The target is a protein from Erythrobacteraceae that contains a C-type lysozyme inhibitor domain, and the sequence shown may be only one domain of it. Its site is a set of strands bordered by loops, presenting aromatic, small aliphatic and acidic side chains. The binder is a nanobody, numbered sequentially along its chain. All structures and binding effects here come from computation rather than experiment.

Target sequence: MTLIGCSSDPVEDNSTANESSPANEIPKKFHGVFDNSEAGCSFRYSDGRLTIYKDSIVFYESAGDVTGDVVREGDNRIQVSLNMQGEGDTWTDYRSYELSEDGQKLTIKTEDYEFEKIRCP

Starting nanobody, the initial baseline: QVQLVESGGALVQPGGSLRLSCAASGFTDGVLLMRWYRQAPGKEREWVAGMLVITKSTSYEDSVKGRFTISRDDARNTVYLQMNSLKPEDTAVYYCNVLADDKYWGQGTQVTVSS

In silico complex, binder last:
Amino acid sequence: MTLIGCSSDPVEDNSTANESSPANEIPKKFHGVFDNSEAGCSFRYSDGRLTIYKDSIVFYESAGDVTGDVVREGDNRIQVSLNMQGEGDTWTDYRSYELSEDGQKLTIKTEDYEFEKIRCP
Amino acid sequence: QVQLVESGGALVQPGGSLRLSCAASGFTDGVLLMRWYRQAPGKEREWVAGMLVITKSTSYEDSVKGRFTISRDDARNTVYLQMNSLKPEDTAVYYCNVLADDKYWGQGTQVTVSS
């Protein structure tokens, strides 16, 4: 097959070379501080707070480093595996993180439940 | 400005003990997590122990559990790693790590366990 420049190219949904961040890092759009409410965002010790870095997530009673690749499912959803530490123990965590279109709401899903958080200013 | 200064690394015989210190300065009240990592020659840096600042929850890598203790002196803003029953495989450069507004690393302190 020859798609040399004399013919019109169809629109390609090419999956090559479009990644803007390393495969083992959380994309920058997800970085920041999230909480259950504006009141939580204003309270440093809120138990609903989480902070997302490029290669780590910190929760109220636990924290984890990204392990393996961050799986991308379209522009606004990722699956993240974390090597977790907390309360005298360690474990592996696997969760879905999805941003709303404006990036101001974060939905977090596990096998058993889901929560919504808002981005803190 | 943020500074992390590790100290306490030394040469010690197997079965011995050392206490590492990490003096942290330049941080506001935004520190979330204080950790120790280590890196042996030719190996990747590995997590050893961590403490969540708000809840004071501590956790340890399996090979050091029961032998190492992470602690913090709030008055001196210093985190410690008490290392007991040291083994040759504990030989490494030990690094202090802090997550706050960003992730910060110290310069490291050498621990050598050898007869």

The first variant is G50E/T55L/S57D, all in the binder's CDR2. Gly50 grazes target Gln85, Thr55 rests on target Tyr60, and Ser57 hydrogen-bonds to the backbone of target Glu87. Computed binding goes down sharply, and no reliable pose emerges. Two added carboxylates may suit this acidic region poorly, although the substitutions cannot be judged separately.

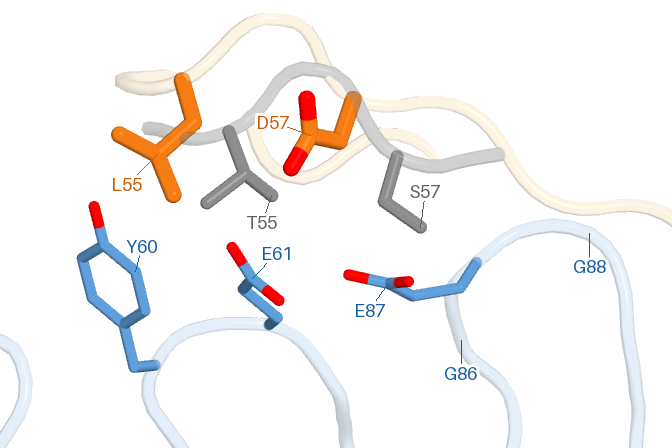
S57D and T55L near target Tyr60, Glu61 and Glu87, with old side chains gray, new ones orange and target residues blue. Only one of the repeated predictions is pictured each time, with dashes for its possible hydrogen bonds; the text follows the consensus of the predictions, so the two can differ.

In D29N/G50P/L52S, CDR1 Asp29 initially makes a backbone hydrogen bond with target Arg44, while in CDR2 Gly50 lies near target Gln85 and Leu52 against target Glu61 and Ser62. The combination is predicted to be strongly deleterious. The binder cannot be placed with confidence; proline may distort its strand, and serine offers less packing surface than leucine.

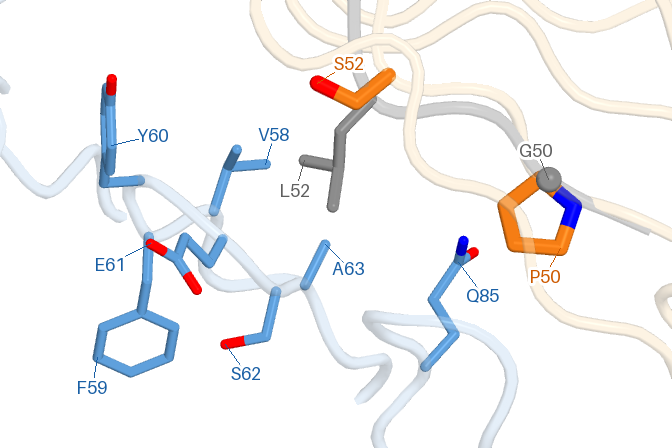
L52S and G50P, overlaid on the earlier pose, near target Glu61, Ser62 and Gln85.

I54A shortens a CDR2 side chain that leans on target Tyr45. It is predicted to be beneficial and becomes the baseline. Alanine keeps the same contact, so the contacts do not explain the gain.

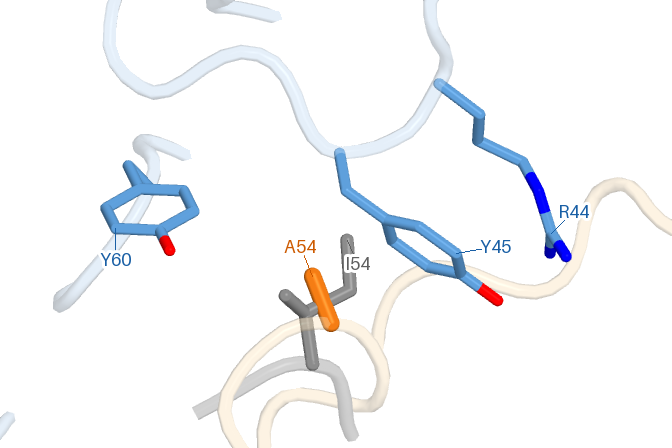
I54A beside target Arg44, Tyr45 and Tyr60.

L33Y/R35L/T55D replaces CDR1 Leu33, which touches target Ala63, CDR1 Arg35, which forms a salt bridge with target Asp65, and CDR2 Thr55, on target Tyr60. Computed binding falls steeply, leaving no dependable pose. Leucine offers no polar group at position 35, and Asp55 could be repelled by target Glu61.

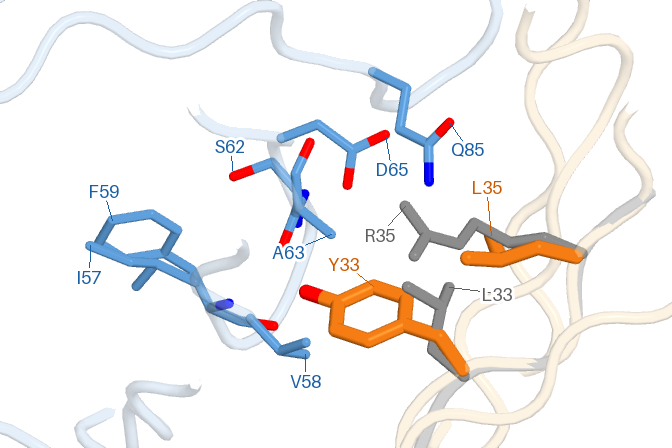
L33Y and R35L, overlaid on the earlier pose, near target Ala63, Asp65 and Gln85.

D29E/L33Y/L52F alters Asp29, now only brushing target Arg44, Leu33, on target Ala63, and Leu52, on target Glu61 and Ser62. Computed binding goes up, and all three substitutions enter the baseline. Glu29 forms a salt bridge with target Arg44, Tyr33 adds packing and a hydrogen bond to target Gln85, and Phe52 extends to target Ala63. Binder Arg35 also bonds to that glutamine, while binder Ser57 and Ser59 each lose a bond to the target backbone. Longer reach plausibly helps, and the previous setback is unlikely to stem from Tyr33 alone.

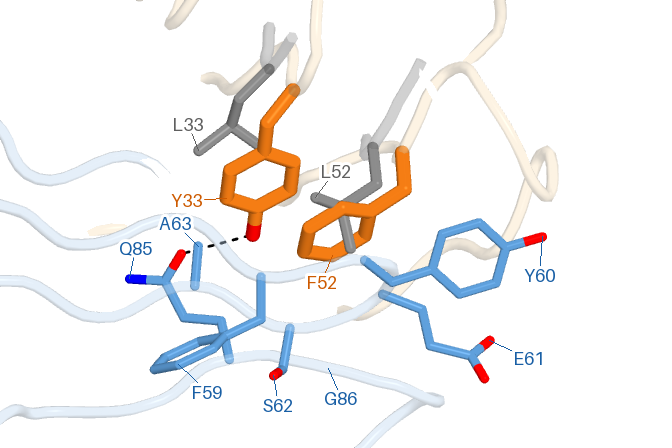
L52F and L33Y near target Glu61, Ser62, Ala63 and Gln85.

K103H changes a CDR3 lysine that pairs with target Asp55 and Asp65 and hydrogen-bonds to target Ser56. The substitution is predicted to be deleterious. Histidine lies against target Tyr53 and Lys54 and hydrogen-bonds to target Asp55, but being shorter and largely uncharged, it probably cannot compensate for the two salt bridges.

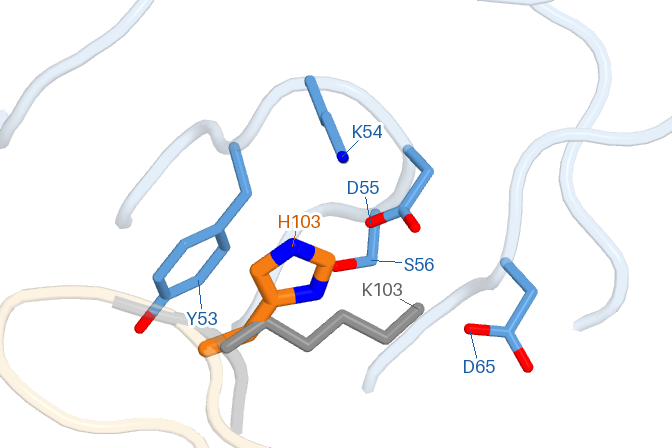
K103H among target Tyr53, Lys54, Asp55 and Asp65.

G30T/L32R/K103G replaces the same lysine and two CDR1 residues: Gly30, whose backbone bonds to target Arg44, and Leu32, which nestles against target Arg44, Tyr45 and Val58. Computed binding drops markedly. Thr30 packs against target Arg44 and Tyr45, but Arg32 approaches the like charge of target Arg49, and Gly103 scarcely contacts anything. The salt bridge from binder Glu29 also disappears. Repulsion and lost ion pairs may both contribute.

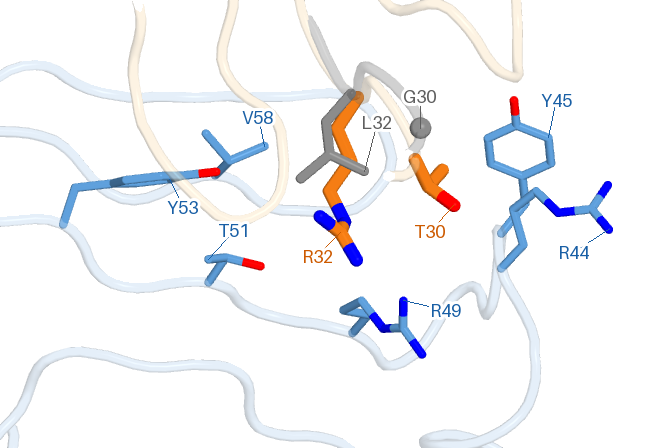
L32R and G30T near target Arg44, Tyr45, Arg49 and Val58.

In Y33R/L99Y/D101W, the outgoing Tyr33 contacts target Ala63 and Gln85; in CDR3, Leu99 sits on target Tyr53 and Val58, and Asp101 skims target Arg44 and Tyr53. The variant is predicted to be highly deleterious and has no credible pose. Two larger rings may crowd CDR3, and arginine may substitute poorly for a packed tyrosine.

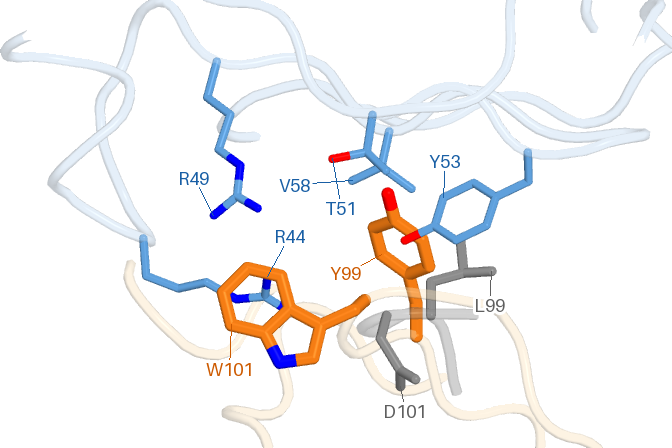
L99Y and D101W, overlaid on the earlier pose, near target Arg44, Tyr53 and Val58.

G30E/S57R/K103R involves Gly30, bonded to target Arg44, Ser57, now at the fringe of target Glu87, and Lys103, between the two target aspartates. Computed binding goes down substantially. Glu30 keeps the backbone bond and adds contacts with target Tyr45, while Arg57 hardly reaches target Glu61. Arg103 pairs with target Asp55 but not Asp65, and nears the positive target Lys54, suggesting that charge alone does not reproduce the lysine's fit.

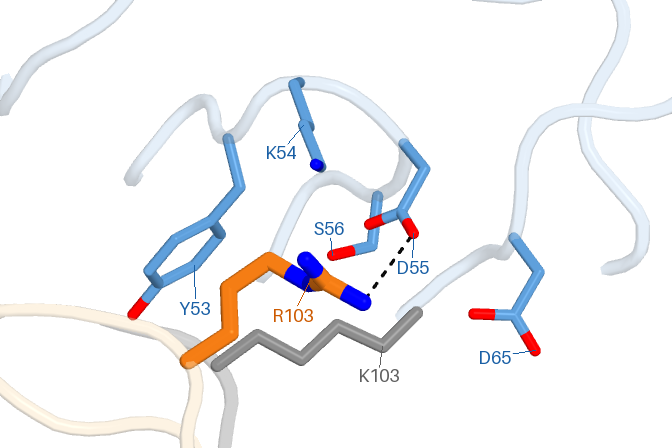
K103R among target Tyr53, Lys54, Asp55 and Asp65.

E29M/L32D/T55I replaces Glu29, paired with target Arg44, Leu32, on target Arg44, Tyr45 and Val58, and Thr55, on target Tyr60 and Glu61. The predicted effect is strongly deleterious. Met29 finds no stable partner, and Ile55 packs as threonine did. Asp32 gains a salt bridge to target Arg44 and a hydrogen bond to target Tyr53, which perhaps fail to repay the lost nonpolar packing and the backbone bond lost between binder Val31 and target Tyr45.

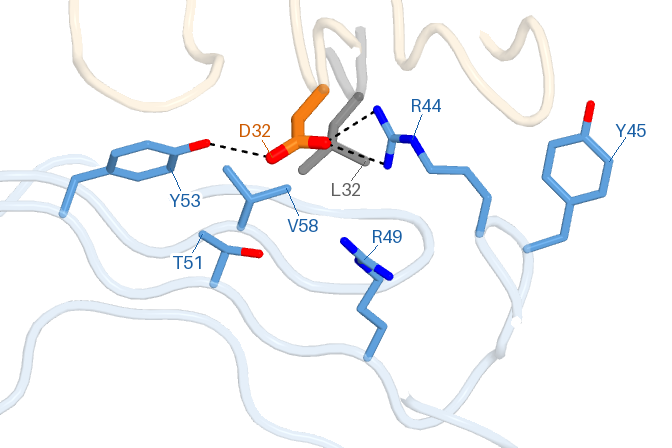
L32D near target Arg44, Tyr45, Tyr53 and Val58.

Y33F/S57D/L99Q removes the hydroxyl of Tyr33, which hydrogen-bonds to target Gln85, and changes Ser57, near target Glu87, and Leu99, on target Tyr53 and Val58. Computed binding declines sharply, with no trustworthy pose. The missing hydroxyl, an acid among acids, or a polar group on a hydrophobic patch could each be responsible.

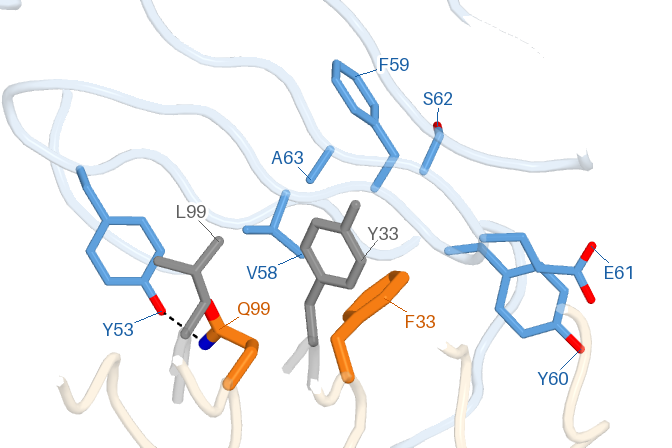
Y33F and L99Q near target Tyr53, Val58 and Ala63.

R35H alone replaces the arginine that pairs with target Asp65 and hydrogen-bonds to target Gln85. It is predicted to be strongly deleterious. Histidine makes only glancing contact with target Ala63 and Gln85, and binder Tyr33 shifts toward target Val58, losing its own bond to the glutamine. The ring seems unable to supply either of the arginine's polar contacts.

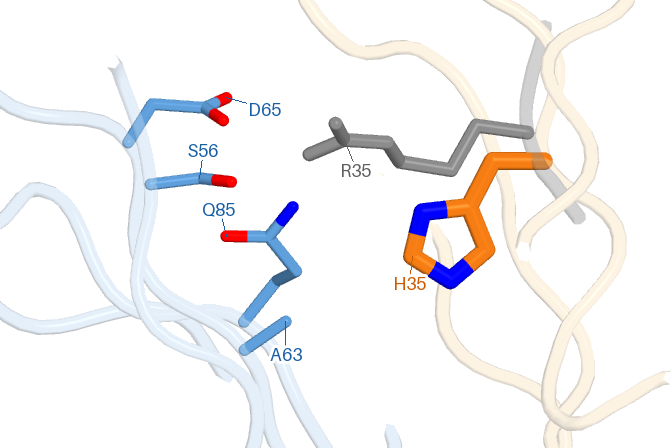
R35H near target Ala63, Asp65 and Gln85.

Y33W enlarges the CDR1 ring that packs against target Ala63 and Gln85 and hydrogen-bonds to the latter. Computed binding goes far down, and the pose becomes uncertain. The indole is probably too bulky here, and it lacks the hydroxyl.

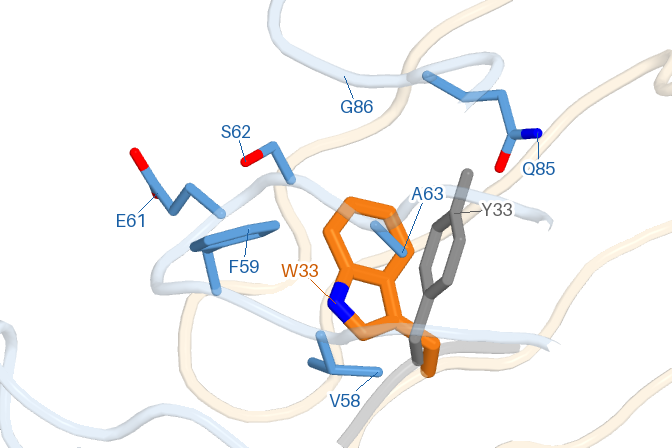
Y33W near target Val58, Glu61, Ala63 and Gln85.

G30D/R35K/S59G changes Gly30, bonded to target Arg44, Arg35, engaged with target Asp65 and Gln85, and CDR2 Ser59, which lies on target Gly86 and Gly88. This variant is predicted to be severely deleterious and yields no convincing pose. Retaining a positive charge at position 35 does not rescue the combination, whose individual effects remain unresolved.

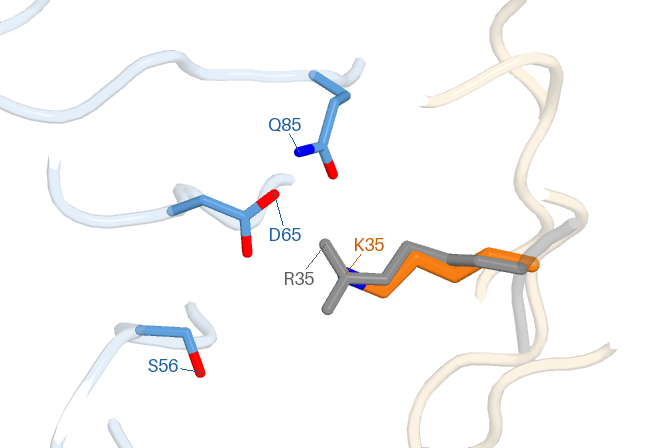
R35K near target Ser56, Asp65 and Gln85.

F52L restores the original leucine where phenylalanine covers target Glu61, Ser62 and Ala63. It is predicted to be neutral, and the baseline keeps Phe52. Leucine gives up target Ala63 and binder Lys103 loses target Asp65, but binder Ser57 and Ser59 regain contacts with target Glu87 and Gln85, respectively. The earlier gain from D29E/L33Y/L52F therefore probably owes little to the phenylalanine.

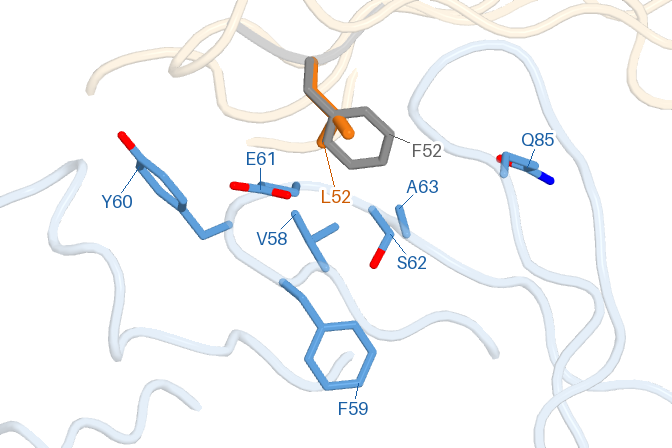
F52L near target Glu61, Ser62 and Ala63, with the old binder overlaid on the new pose.

V31I/R35N/A54Y alters CDR1 Val31, whose backbone bonds to target Tyr45, Arg35, held by target Asp65 and Gln85, and Ala54, on target Tyr45. Computed binding goes up, and the variant becomes the baseline. Ile31 preserves the backbone bond, Asn35 keeps the bond to target Gln85 without the salt bridge, and Tyr54 packs against target Phe43, Tyr45 and Tyr60. Binder Tyr33 trades its hydrogen bond with target Gln85 for one to the backbone of target Glu61. The wider aromatic contact is a plausible source of the gain, though no variant isolates it.

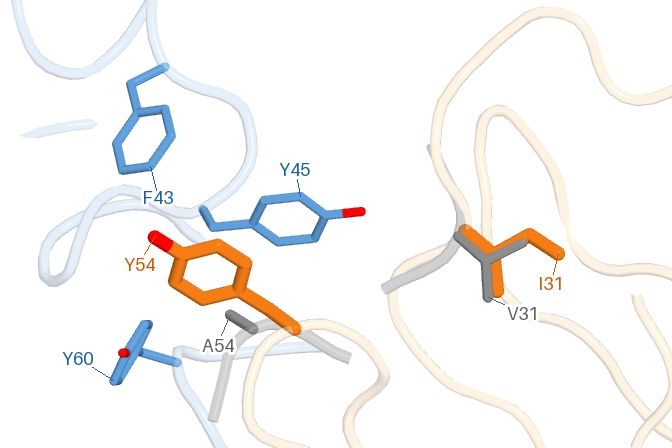
A54Y and V31I beside target Phe43, Tyr45 and Tyr60.

This baseline is the best design overall. It carries D29E/V31I/L33Y/R35N/L52F/I54Y relative to the start, and has a confidently modelled interface and much better predicted binding.

Final sequence: QVQLVESGGALVQPGGSLRLSCAASGFTEGILYMNWYRQAPGKEREWVAGMFVYTKSTSYEDSVKGRFTISRDDARNTVYLQMNSLKPEDTAVYYCNVLADDKYWGQGTQVTVSS

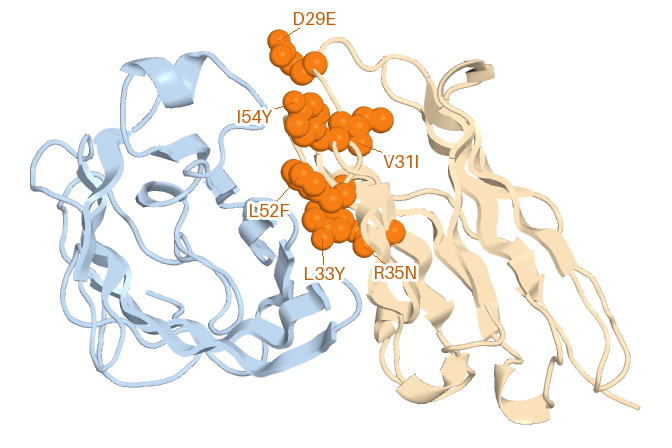
The final complex, with the target pale blue, the binder pale orange and side chains that differ from the start as orange spheres.

The predictions favor a binder that covers the target's nonpolar patches: leucines at binder positions 32 and 99 around target Val58, Tyr45 and Tyr53, tyrosine at 33 across target Val58 and Glu61 to Ala63, and tyrosine at 54 against target Phe43, Tyr45 and Tyr60. Position 52 accepts leucine or phenylalanine. Among polar contacts, they favor lysine at 103 for target Asp55 and Asp65, and a hydrogen bond from position 35 to target Gln85, supplied by arginine or asparagine. Binder residues 30, 31, 58 and 100 add backbone hydrogen bonds, Ser59 bonds to the backbone of target Gly86 to Gly88, and framework Tyr37 and Trp47 complete the interface.

The predictions disfavor tryptophan at binder position 33 and histidine at 35 or 103, each tested alone. Charges at 32, acids in CDR2, and replacements of Gly30, Gly50 or Leu99 also appear best avoided, though that evidence comes only from combined substitutions.